Researcher: Which surface of the Vibrio antirestriction protein does this antibody Fv cover?

Target: MIVPSKDRLDFLPSMCGTKKSNFNLFEANLYRLAENKITGYSGSYWEFCKHETSIGTAYWLYPNLGDVELTQADNWFHEVVKDETAGIALSLMMLNLFIWYWHDKQDSELQRHYQNRYDALREYALTRSDADTIFRFLD

Starting Fv: VH: EVQLVESGGGLVQPGGSLRLSCAASGFTISDLPMHWVRQAPGKGLEWVAATNPERDETTYADSVKGRFTISADTSKNTAYLQMNSLRAEDTAVYYCARNRDSSGTALAYWGQGTLVTVSS VL: DIQMTQSPSSLSASVGDRVTITCRASQSSNFSVAWYQQKPGKAPKLLIYSIDRLQSGVPSRFSGSRSGTDFTLTISSLQPEDFATYYCQQKTFPITFGQGTKVEIK

Backbone model:
């Protein structure tokens, strides 16, 4: 479900926790990841999305670009995908990187927070018709 | 149905060369990435090299870079590993393996392996 | 290069036991782990790809999971044919494997 514009200011605090430095870091790194993984990316309006699962709320973002060329040199992924497909894949990648980041900082609470967000989004992603594409990117 | 058959292993002296072959059947070798993985006697698995013939890309483990070359011949449906400047530590069973899918690196199909012994 | 550290290096178990093997990556990776079974004198066999997805033809007693930075292979009820060595694989080039876990009869 796309989050209404009146609720957009609350989205990143809900996804990443309320500490401003933390959710700003997440957002900045997600956009940098998009520059790396989406061919020709030069910025976009991003949709904020959530979906309730049995293990918590799944949160993700996607660039409102329509079809994009998504690449992962590390495993030879190179496909044109829908923008939301790319967004879910990049959100999962970013959530995983933040699990590692807070593990390395020895902050078990934030590590657990991002683990919970990762698990919920992964559960949702597995229910989607494009699940195979998402997990071929992440594989 | 999908089968990979390695050949070309044997005894070779240090500094020598050997070419391994991996004959593929049940699929077209240019459709999916191919890998070589080796296992020294009594040891674990070590990835050696991979090729994606469709993308004309190759990648190597640091331990073999500059000495080994992976390639594929689509007309013979065969992958190769050219091994030069062989060392004792290259002694292993060499497996060829095929990617599960066009991307990712999970190895769904394996050959039986061919033994390479590098010894004086 | 990412190292994969498996634990335990070996274990003894009886038929019917629940067996858990853990694999830890030395640093951040692109999130995918595969698990292989190898019997003596045979090539490895893919069991699990993409952390928790079961390869076709693999019994449902095998499962994969992730908790934090740890990846786990679980055999819910060990069978006689499951006595083997198990390897995890991280999937970013250059590909690396764990050192292996040997599962032995009690």
């Amino acid at each position: 479900m796309i989050v209404p514009s009146k609720d957009r200011l609350d989205f990143l605090p809900s996804m990443c926790g309320t500490k401003k430095s933390n959710f700003n870091l997440f957002e900045a790194n997600l956009y940098r990841l998009a520059e790396n993984k989406i061919t020709g990316y030069s910025g976009s309006y991003w949709e904020f999305c959530k979906h309730e699962t049995s293990i918590g709320t799944a949160y993700w973002l996607y660039p409102n670009l329509g079809d994009v060329e998504l690449t992962q040199a590390d495993n030879w992924f190179h496909e044109v995908v829908k923008d939301e497909t790319a967004g879910i894949a990049l959100s999962l990648m970013m959530l995983n990187l933040f699990i590692w980041y807070w593990h390395d900082k020895q902050d078990s609470e934030l590590q657990r927070h991002y683990q919970n967000r990762y698990d919920a989004l992964r559960e949702y992603a597995l229910t989607r018709s494009d699940a195979d594409t998402i997990f071929r990117f992440l594989d | 149905e999908v089968q990979l058959v390695e050949s070309g292993g044997g005894l070779v002296q240090p500094g020598g060369s050997l070419r391994l072959s991996c004959a593929a059947s049940g699929f077209t070798i240019s459709d999916l990435p191919m890998h070589w993985v080796r296992q020294a006697p009594g040891k674990g698995l070590e990835w050696v090299a991979a090729t994606n013939p469709e993308r004309d890309e190759t990648t190597y483990a640091d331990s073999v870079k500059g000495r080994f070359t992976i390639s594929a011949d689509t007309s013979k449906n065969t992958a190769y590993l050219q091994m030069n400047s062989l060392r004792a530590e290259d002694t292993a069973v060499y497996y060829c393996a095929r990617n599960r899918d066009s991307s990712g690196t999970a190895l769904a199909y394996w050959g039986q392996g061919t033994l390479v012994t590098v010894s004086s | 290069d990412i190292q994969m550290t498996q634990s335990p290096s070996s274990l003894s178990a009886s038929v019917g036991d629940r067996v858990t093997i853990t694999c830890r990556a030395s640093q951040s990776s692109n999130f995918s782990v595969a698990w292989y079974q190898q019997k003596p004198g045979k090539a490895p066999k893919l069991l699990i790809y993409s952390i928790d997805r079961l390869q076709s033809g693999v019994p449902s007693r095998f499962s994969g999971s992730r908790s934090g930075t740890d990846f786990t292979l679980t055999i819910s009820s060990l069978q006689p044919e499951d006595f083997a060595t198990y390897y995890c694989q991280q999937k970013t080039f250059p590909i690396t494997f764990g050192q292996g876990t040997k599962v032995e009869i009690k």

Modeller: VL lies across helices bearing Asn96, Trp100 and Arg122, while VH covers Trp76 and His78 on a strand. Loop residues Asp74, Asn75 and Asp139 lie between. Binder residues carry VH or VL, numbered sequentially along each chain; unlabelled residues are the target's. All structures and binding outcomes here are computed, not measured.

Researcher: VH Arg55 touches Trp76 and hydrogen-bonds to His78; VL Ile51 rests against Arg122. Is VH R55S/VL I51M predicted to bind better, worse or equivalently?

Modeller: Equivalently, so the starting design remains the incumbent. VH Ser55 loses those contacts, while VL Met51, also hydrophobic, still meets Arg122. The arginine seems dispensable in this setting.

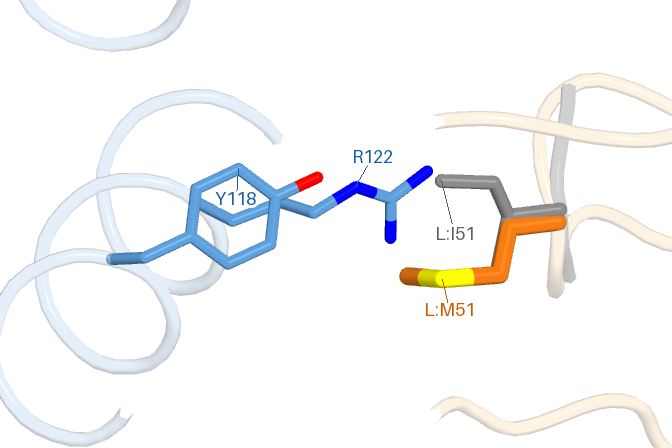
VL I51M is shown near Tyr118 and Arg122, with the old side chain gray, the new one orange and target residues blue. Dashes in these pictures mark polar contacts in a single prediction; only those that persist from model to model count as bonds in the text.

Researcher: The VL Ser50 backbone hydrogen-bonds to Arg122, and VL Thr92 touches Asp74. Is VL S50G/T92D likely to harm binding?

Modeller: No, it is predicted to be neutral, and is not kept. Glycine preserves the backbone bond, which needs no side chain. VL Asp92 brings like charge near Asp74, apparently at little cost.

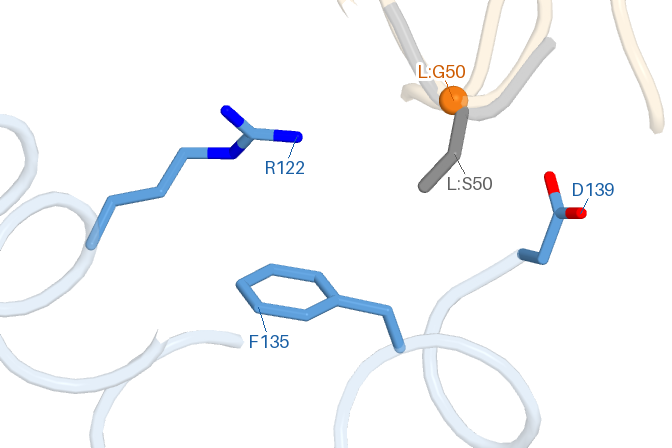
VL S50G is shown with Arg122, Phe135 and Asp139.

Researcher: VH Arg100 and VH Ala106, in CDR-H3, make no lasting target contact. Does VH R100S/A106S tighten or loosen the modelled complex?

Modeller: It tightens it, and becomes the incumbent. VH Ser106 hydrogen-bonds to Asp139, while VH Ser100 makes no contact. VL Arg53 gains a salt bridge to Asp132, and VH Asp101 no longer crowds that acid, although VH Ser103 loses its bond to Arg136. Better polar pairing may explain the gain, but neither mutation is tested alone.

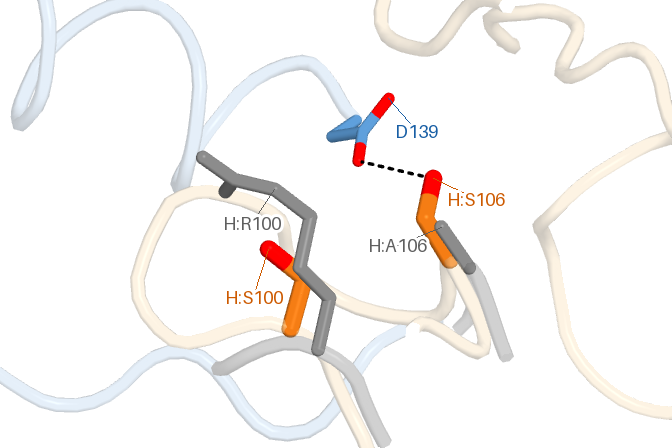
VH R100S/A106S is shown with Asp139.

Researcher: In CDR-L1, VL Asn30 now touches Met93 and Leu97, and VL Phe31 touches Trp100. Does VL N30I/F31I make the binder stick better?

Modeller: Yes, predicted binding improves, and this mutant becomes the incumbent. VL Ile30 lies against Trp100, its backbone hydrogen-bonding to Asn96 and Trp100, while VL Ile31 meets Asn96 and Leu138. Together, the branched hydrophobic side chains probably seat the loop better on this largely nonpolar patch.

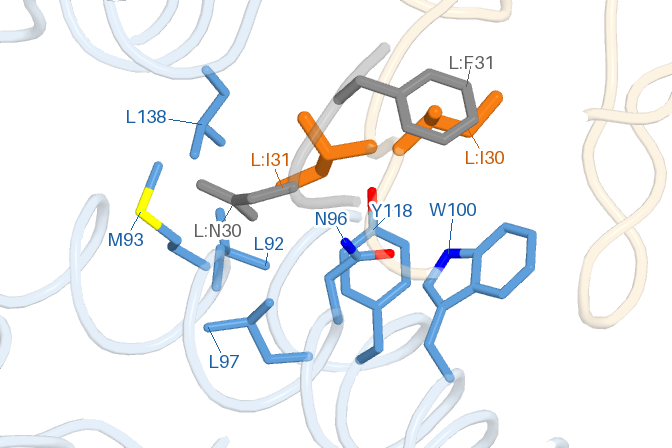
VL N30I/F31I is shown with Met93, Asn96, Leu97, Trp100 and Leu138.

Researcher: VH Arg55 hydrogen-bonds to His78, and VH Glu57 leans on Trp76. How does VH R55F/E57F compare in the predictions?

Modeller: It is a far worse binder, so the incumbent stays. Both phenylalanines reach Trp76, but VH Ala50 and VH Thr59 lose it, and the His78 bond disappears. The added rings may disrupt the existing cradle around the tryptophan.

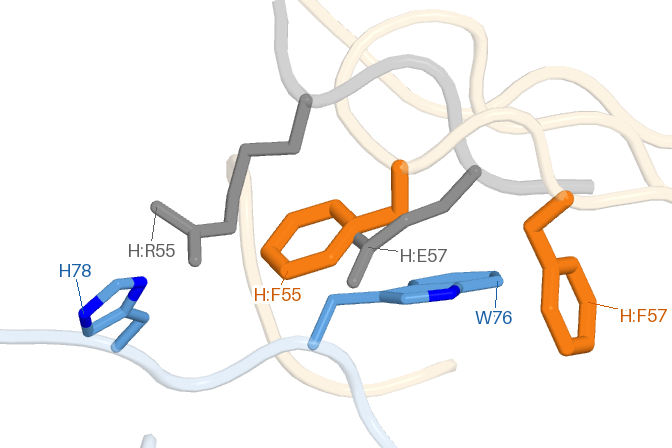
VH R55F/E57F is shown with Trp76 and His78.

Researcher: VH Ser102 grazes Asp132 and Arg136; VL Ile31 contacts Asn96 and Leu138. Would VH S102A/VL I31K be harmful?

Modeller: No, likely neutral, and it is not adopted. VH Ala102 stays marginal. VL Lys31 touches Met93 and Leu138 and hydrogen-bonds to the Asp139 backbone, so its long nonpolar stem may stand in for isoleucine.

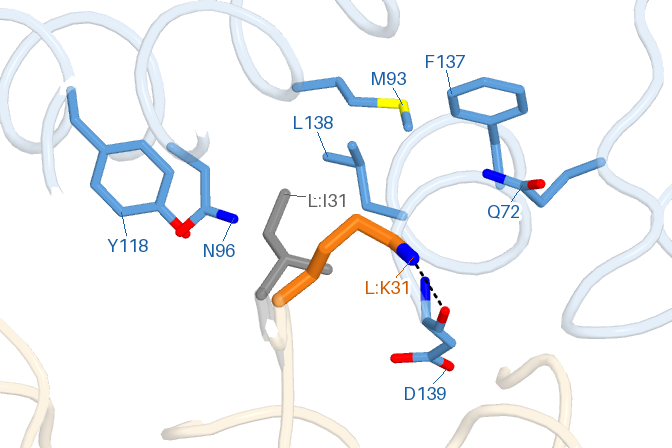
VL I31K is shown with Met93, Asn96, Leu138 and Asp139.

Researcher: VH R55F/VL I31V replaces the arginine on His78 and the isoleucine on Asn96 and Leu138. Is the modelled complex tighter or looser?

Modeller: Looser, and the incumbent holds. VH Phe55 touches His78 without hydrogen-bonding, and the shorter VL Val31 keeps Leu138 but loses Asn96. Either change could be responsible.

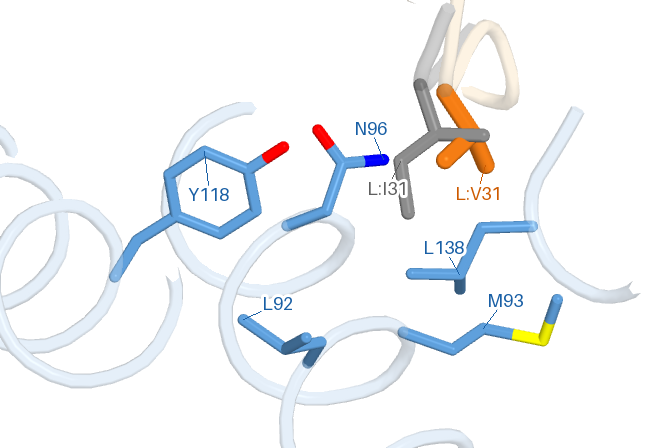
VL I31V is shown with Met93, Asn96 and Leu138.

Researcher: VH Asp101 only brushes Arg136. Does changing it and that same isoleucine, in VH D101G/VL I31F, help binding?

Modeller: No, predicted binding worsens. VH Gly101 has no stable contact. The restored VL Phe31 meets Met93 and Asn96 instead of Leu138, and VL Ser32 loses its bond to Asp139. The ring may shift CDR-L1, or glycine may make CDR-H3 too flexible.

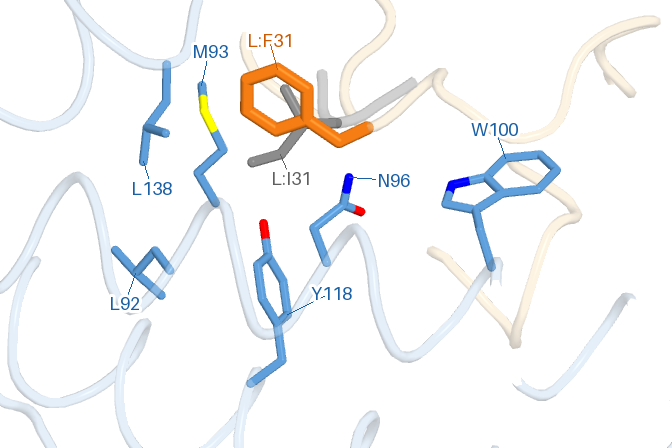
VL I31F is shown with Met93, Asn96, Trp100 and Leu138.

Researcher: VL Ser32 hydrogen-bonds to Asp139, and VL Asp52 forms a salt bridge with Arg122. Is VL S32N/D52G better, worse or equivalent?

Modeller: Worse, by prediction. VL Asn32 still bonds to Asp139, but VL Gly52 hardly reaches Arg122, and VL Ile30 loses its backbone bonds. The missing charge pair and the disturbed loop are both plausible causes.

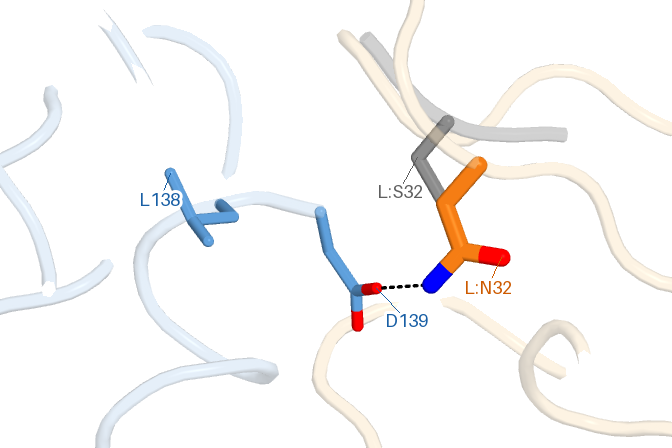
VL S32N is shown with Leu138 and Asp139.

Researcher: VH Ser103 and VL Ser50 both hydrogen-bond to Asp139, and the latter's backbone also holds Arg122. Is VH S103A/VL S50R likely to hurt?

Modeller: No, the predicted effect is neutral, and the incumbent remains. VH Ala103 touches Phe77. VL Arg50 keeps the backbone bond, lies against Phe135 and pairs with Asp132, which VL Arg53 releases. Gains and losses seem to cancel.

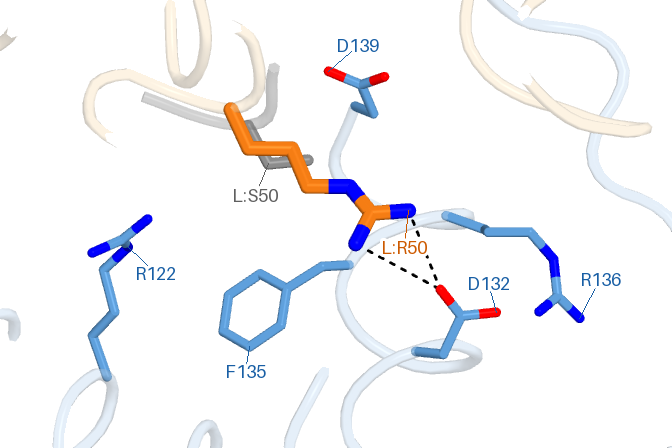
VL S50R is shown with Arg122, Asp132, Phe135 and Asp139.

Researcher: VH Thr58 skims Trp76, and VL Ser29 skims Asn96, Leu97 and Trp100. What does VH T58G/VL S29P do to the modelled complex?

Modeller: It loosens it. VL Pro29 settles against Leu97 and Trp100, but VH Gly58 touches nothing steadily, VH Asn52 leaves Trp76 and VH Arg55 leaves His78. Other contacts form, so the cause is unclear; glycine and proline can both reshape loops.

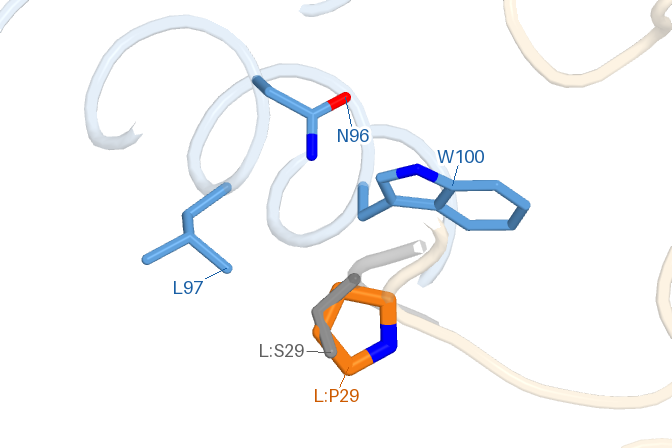
VL S29P is shown with Asn96, Leu97 and Trp100.

Researcher: The VH Gly104 backbone hydrogen-bonds to Asp139, and VL Asp52 pairs with Arg122. Does VH G104D/VL D52T stick better?

Modeller: No, it is predicted to bind worse. VH Asp104 puts a negative charge against Asp139, while VL Thr52 offers Arg122 a hydrogen bond in place of a salt bridge. Both changes probably weaken the charge match.

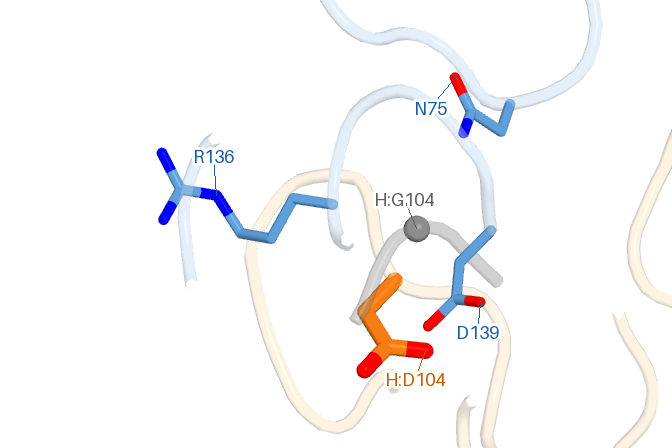
VH G104D is shown with Asn75, Arg136 and Asp139.

Researcher: VH Arg55 holds His78, and VL Ile30 engages Asn96 and Trp100. How do you rate VH R55D/VL I30R?

Modeller: As a far worse binder in the model. VH Asp55 loses contact, and VL Arg30 abandons Trp100 for Asn75 and the backbone of Leu138 and Asp139. Since serine is tolerated at VH 55 earlier, I suspect the lost Trp100 packing, though the new acid may contribute.

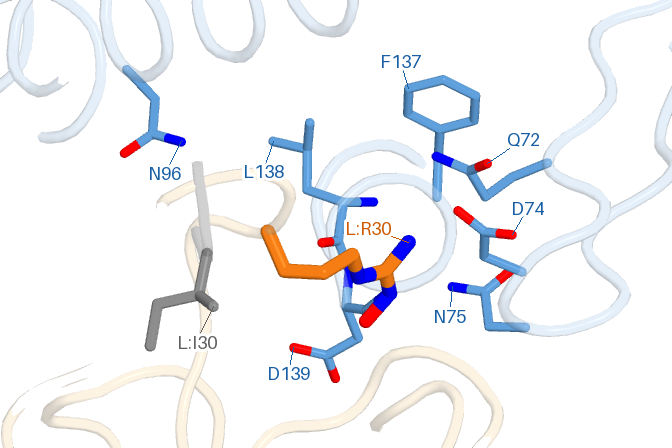
VL I30R is shown with Asn75, Asn96, Leu138 and Asp139.

Researcher: VL Ser50 bonds to Arg122 and Asp139. VL Phe93, in CDR-L3, covers Asp74, Asn75 and Trp76, with a backbone bond to Asp74. Is VL S50E/F93Y harmful?

Modeller: Yes, the prediction is far worse. The binder cannot be placed reliably, so there are no contacts to interpret. Glutamate near Asp132 and Asp139 could be repelled, whereas glycine and arginine are tolerated there, but tyrosine's extra hydroxyl may also matter.

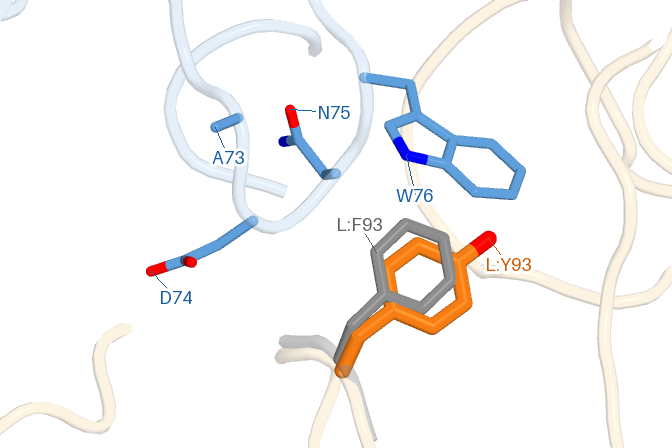
VL F93Y is shown with Ala73, Asp74, Asn75 and Trp76.

Researcher: VL Ile30 sits on Trp100, and VL Lys91 makes a salt bridge to Asp139. Does VL I30Y/K91R tighten or loosen things?

Modeller: It greatly loosens the modelled complex. VL Tyr30 only grazes Asn96 and Leu97, losing Trp100. VL Arg91 bonds to the backbone of Leu138 and Asp139 instead of forming the salt bridge. Both larger side chains may fit poorly, even with the charge preserved.

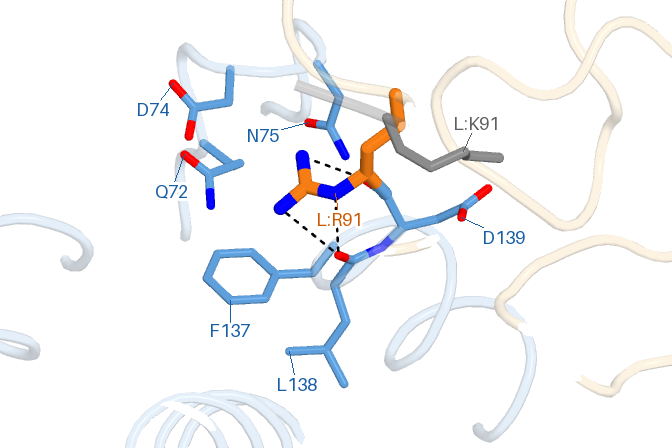
VL K91R is shown with Asp74, Asn75, Leu138 and Asp139.

Researcher: VL Ser32 bonds to Asp139, and VL Phe93 spans Asp74 to Trp76. Does VL S32D/F93L improve binding?

Modeller: No, it is expected to bind far worse. VL Asp32 replaces a hydrogen bond with like charge beside Asp139, and VL Ser50 loses its bond there too. VL Leu93 keeps Asp74 and Trp76 but misses Asn75. Repulsion and reduced coverage probably both count.

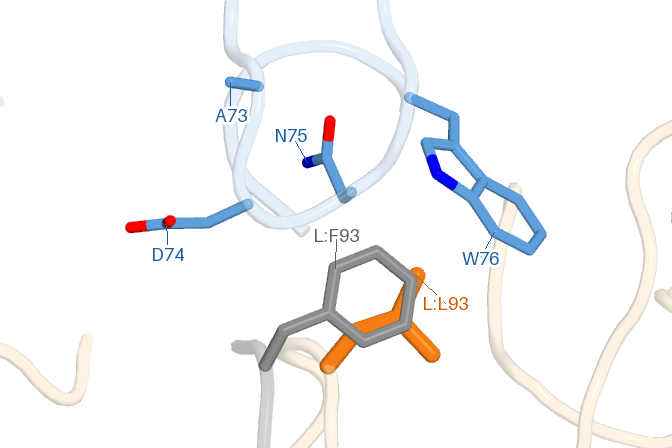
VL F93L is shown with Ala73, Asp74, Asn75 and Trp76.

Researcher: VL K91N/F93E replaces the lysine paired with Asp139 and that same phenylalanine. Better, worse or equivalent?

Modeller: Far worse in the predictions. VL Asn91 touches Asp139 without a salt bridge, and VL Glu93 loses Asn75 and Trp76 while placing like charge beside Asp74. CDR-L3 seems to lose both its charge match and its aromatic packing.

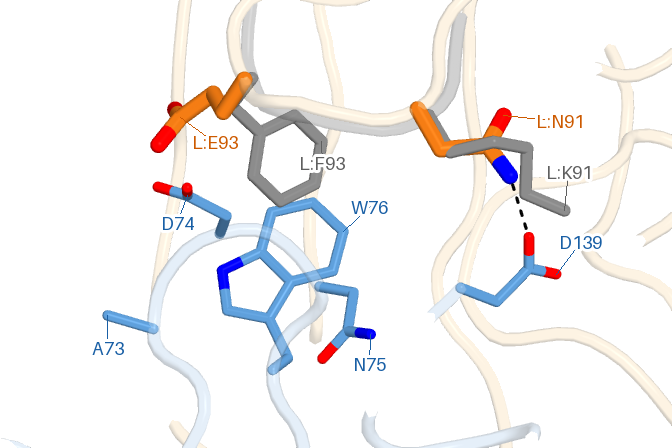
VL K91N/F93E is shown with Asp74, Asn75, Trp76 and Asp139.

Researcher: Which design is best overall?

Modeller: The one carrying VH R100S/A106S and VL N30I/F31I. It is predicted to bind far better than the start, with a confidently modelled interface, although the VH Ser106 bond to Asp139 does not persist in it.

Final Fv: VH: EVQLVESGGGLVQPGGSLRLSCAASGFTISDLPMHWVRQAPGKGLEWVAATNPERDETTYADSVKGRFTISADTSKNTAYLQMNSLRAEDTAVYYCARNSDSSGTSLAYWGQGTLVTVSS VL: DIQMTQSPSSLSASVGDRVTITCRASQSSIISVAWYQQKPGKAPKLLIYSIDRLQSGVPSRFSGSRSGTDFTLTISSLQPEDFATYYCQQKTFPITFGQGTKVEIK

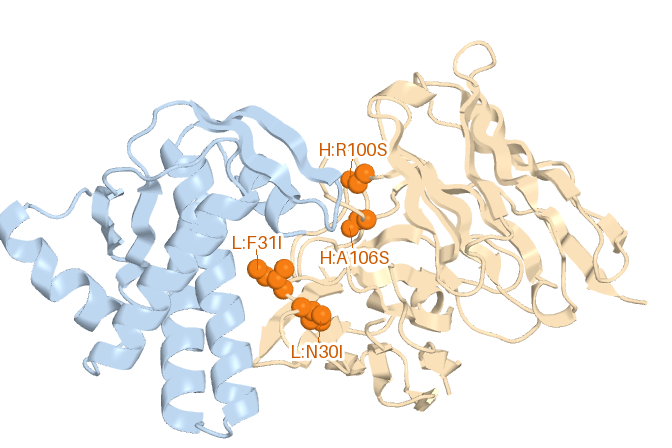
The whole final complex is shown with the target pale blue, the binder pale orange and side chains that differ from the start as orange spheres.

Researcher: What does this target want from a binder?

Modeller: The mutations come in pairs, so single-position preferences are inferences. On the helical patch, the predictions favor isoleucine at VL 30 against Trp100, and isoleucine, or possibly lysine, at VL 31 against Leu138. Around Asp139 they favor lysine at VL 91, serine at VL 32 and glycine at VH 104. Arg122 suits aspartate at VL 52, and the Asp74 to Trp76 stretch suits phenylalanine at VL 93. VH 102, VH 103 and VL 51 appear more forgiving. The predictions disfavor acids facing Asp139, larger side chains at VL 30 and 91, and added aromatic bulk at VH 55 and 57, beside the residues that already cradle Trp76.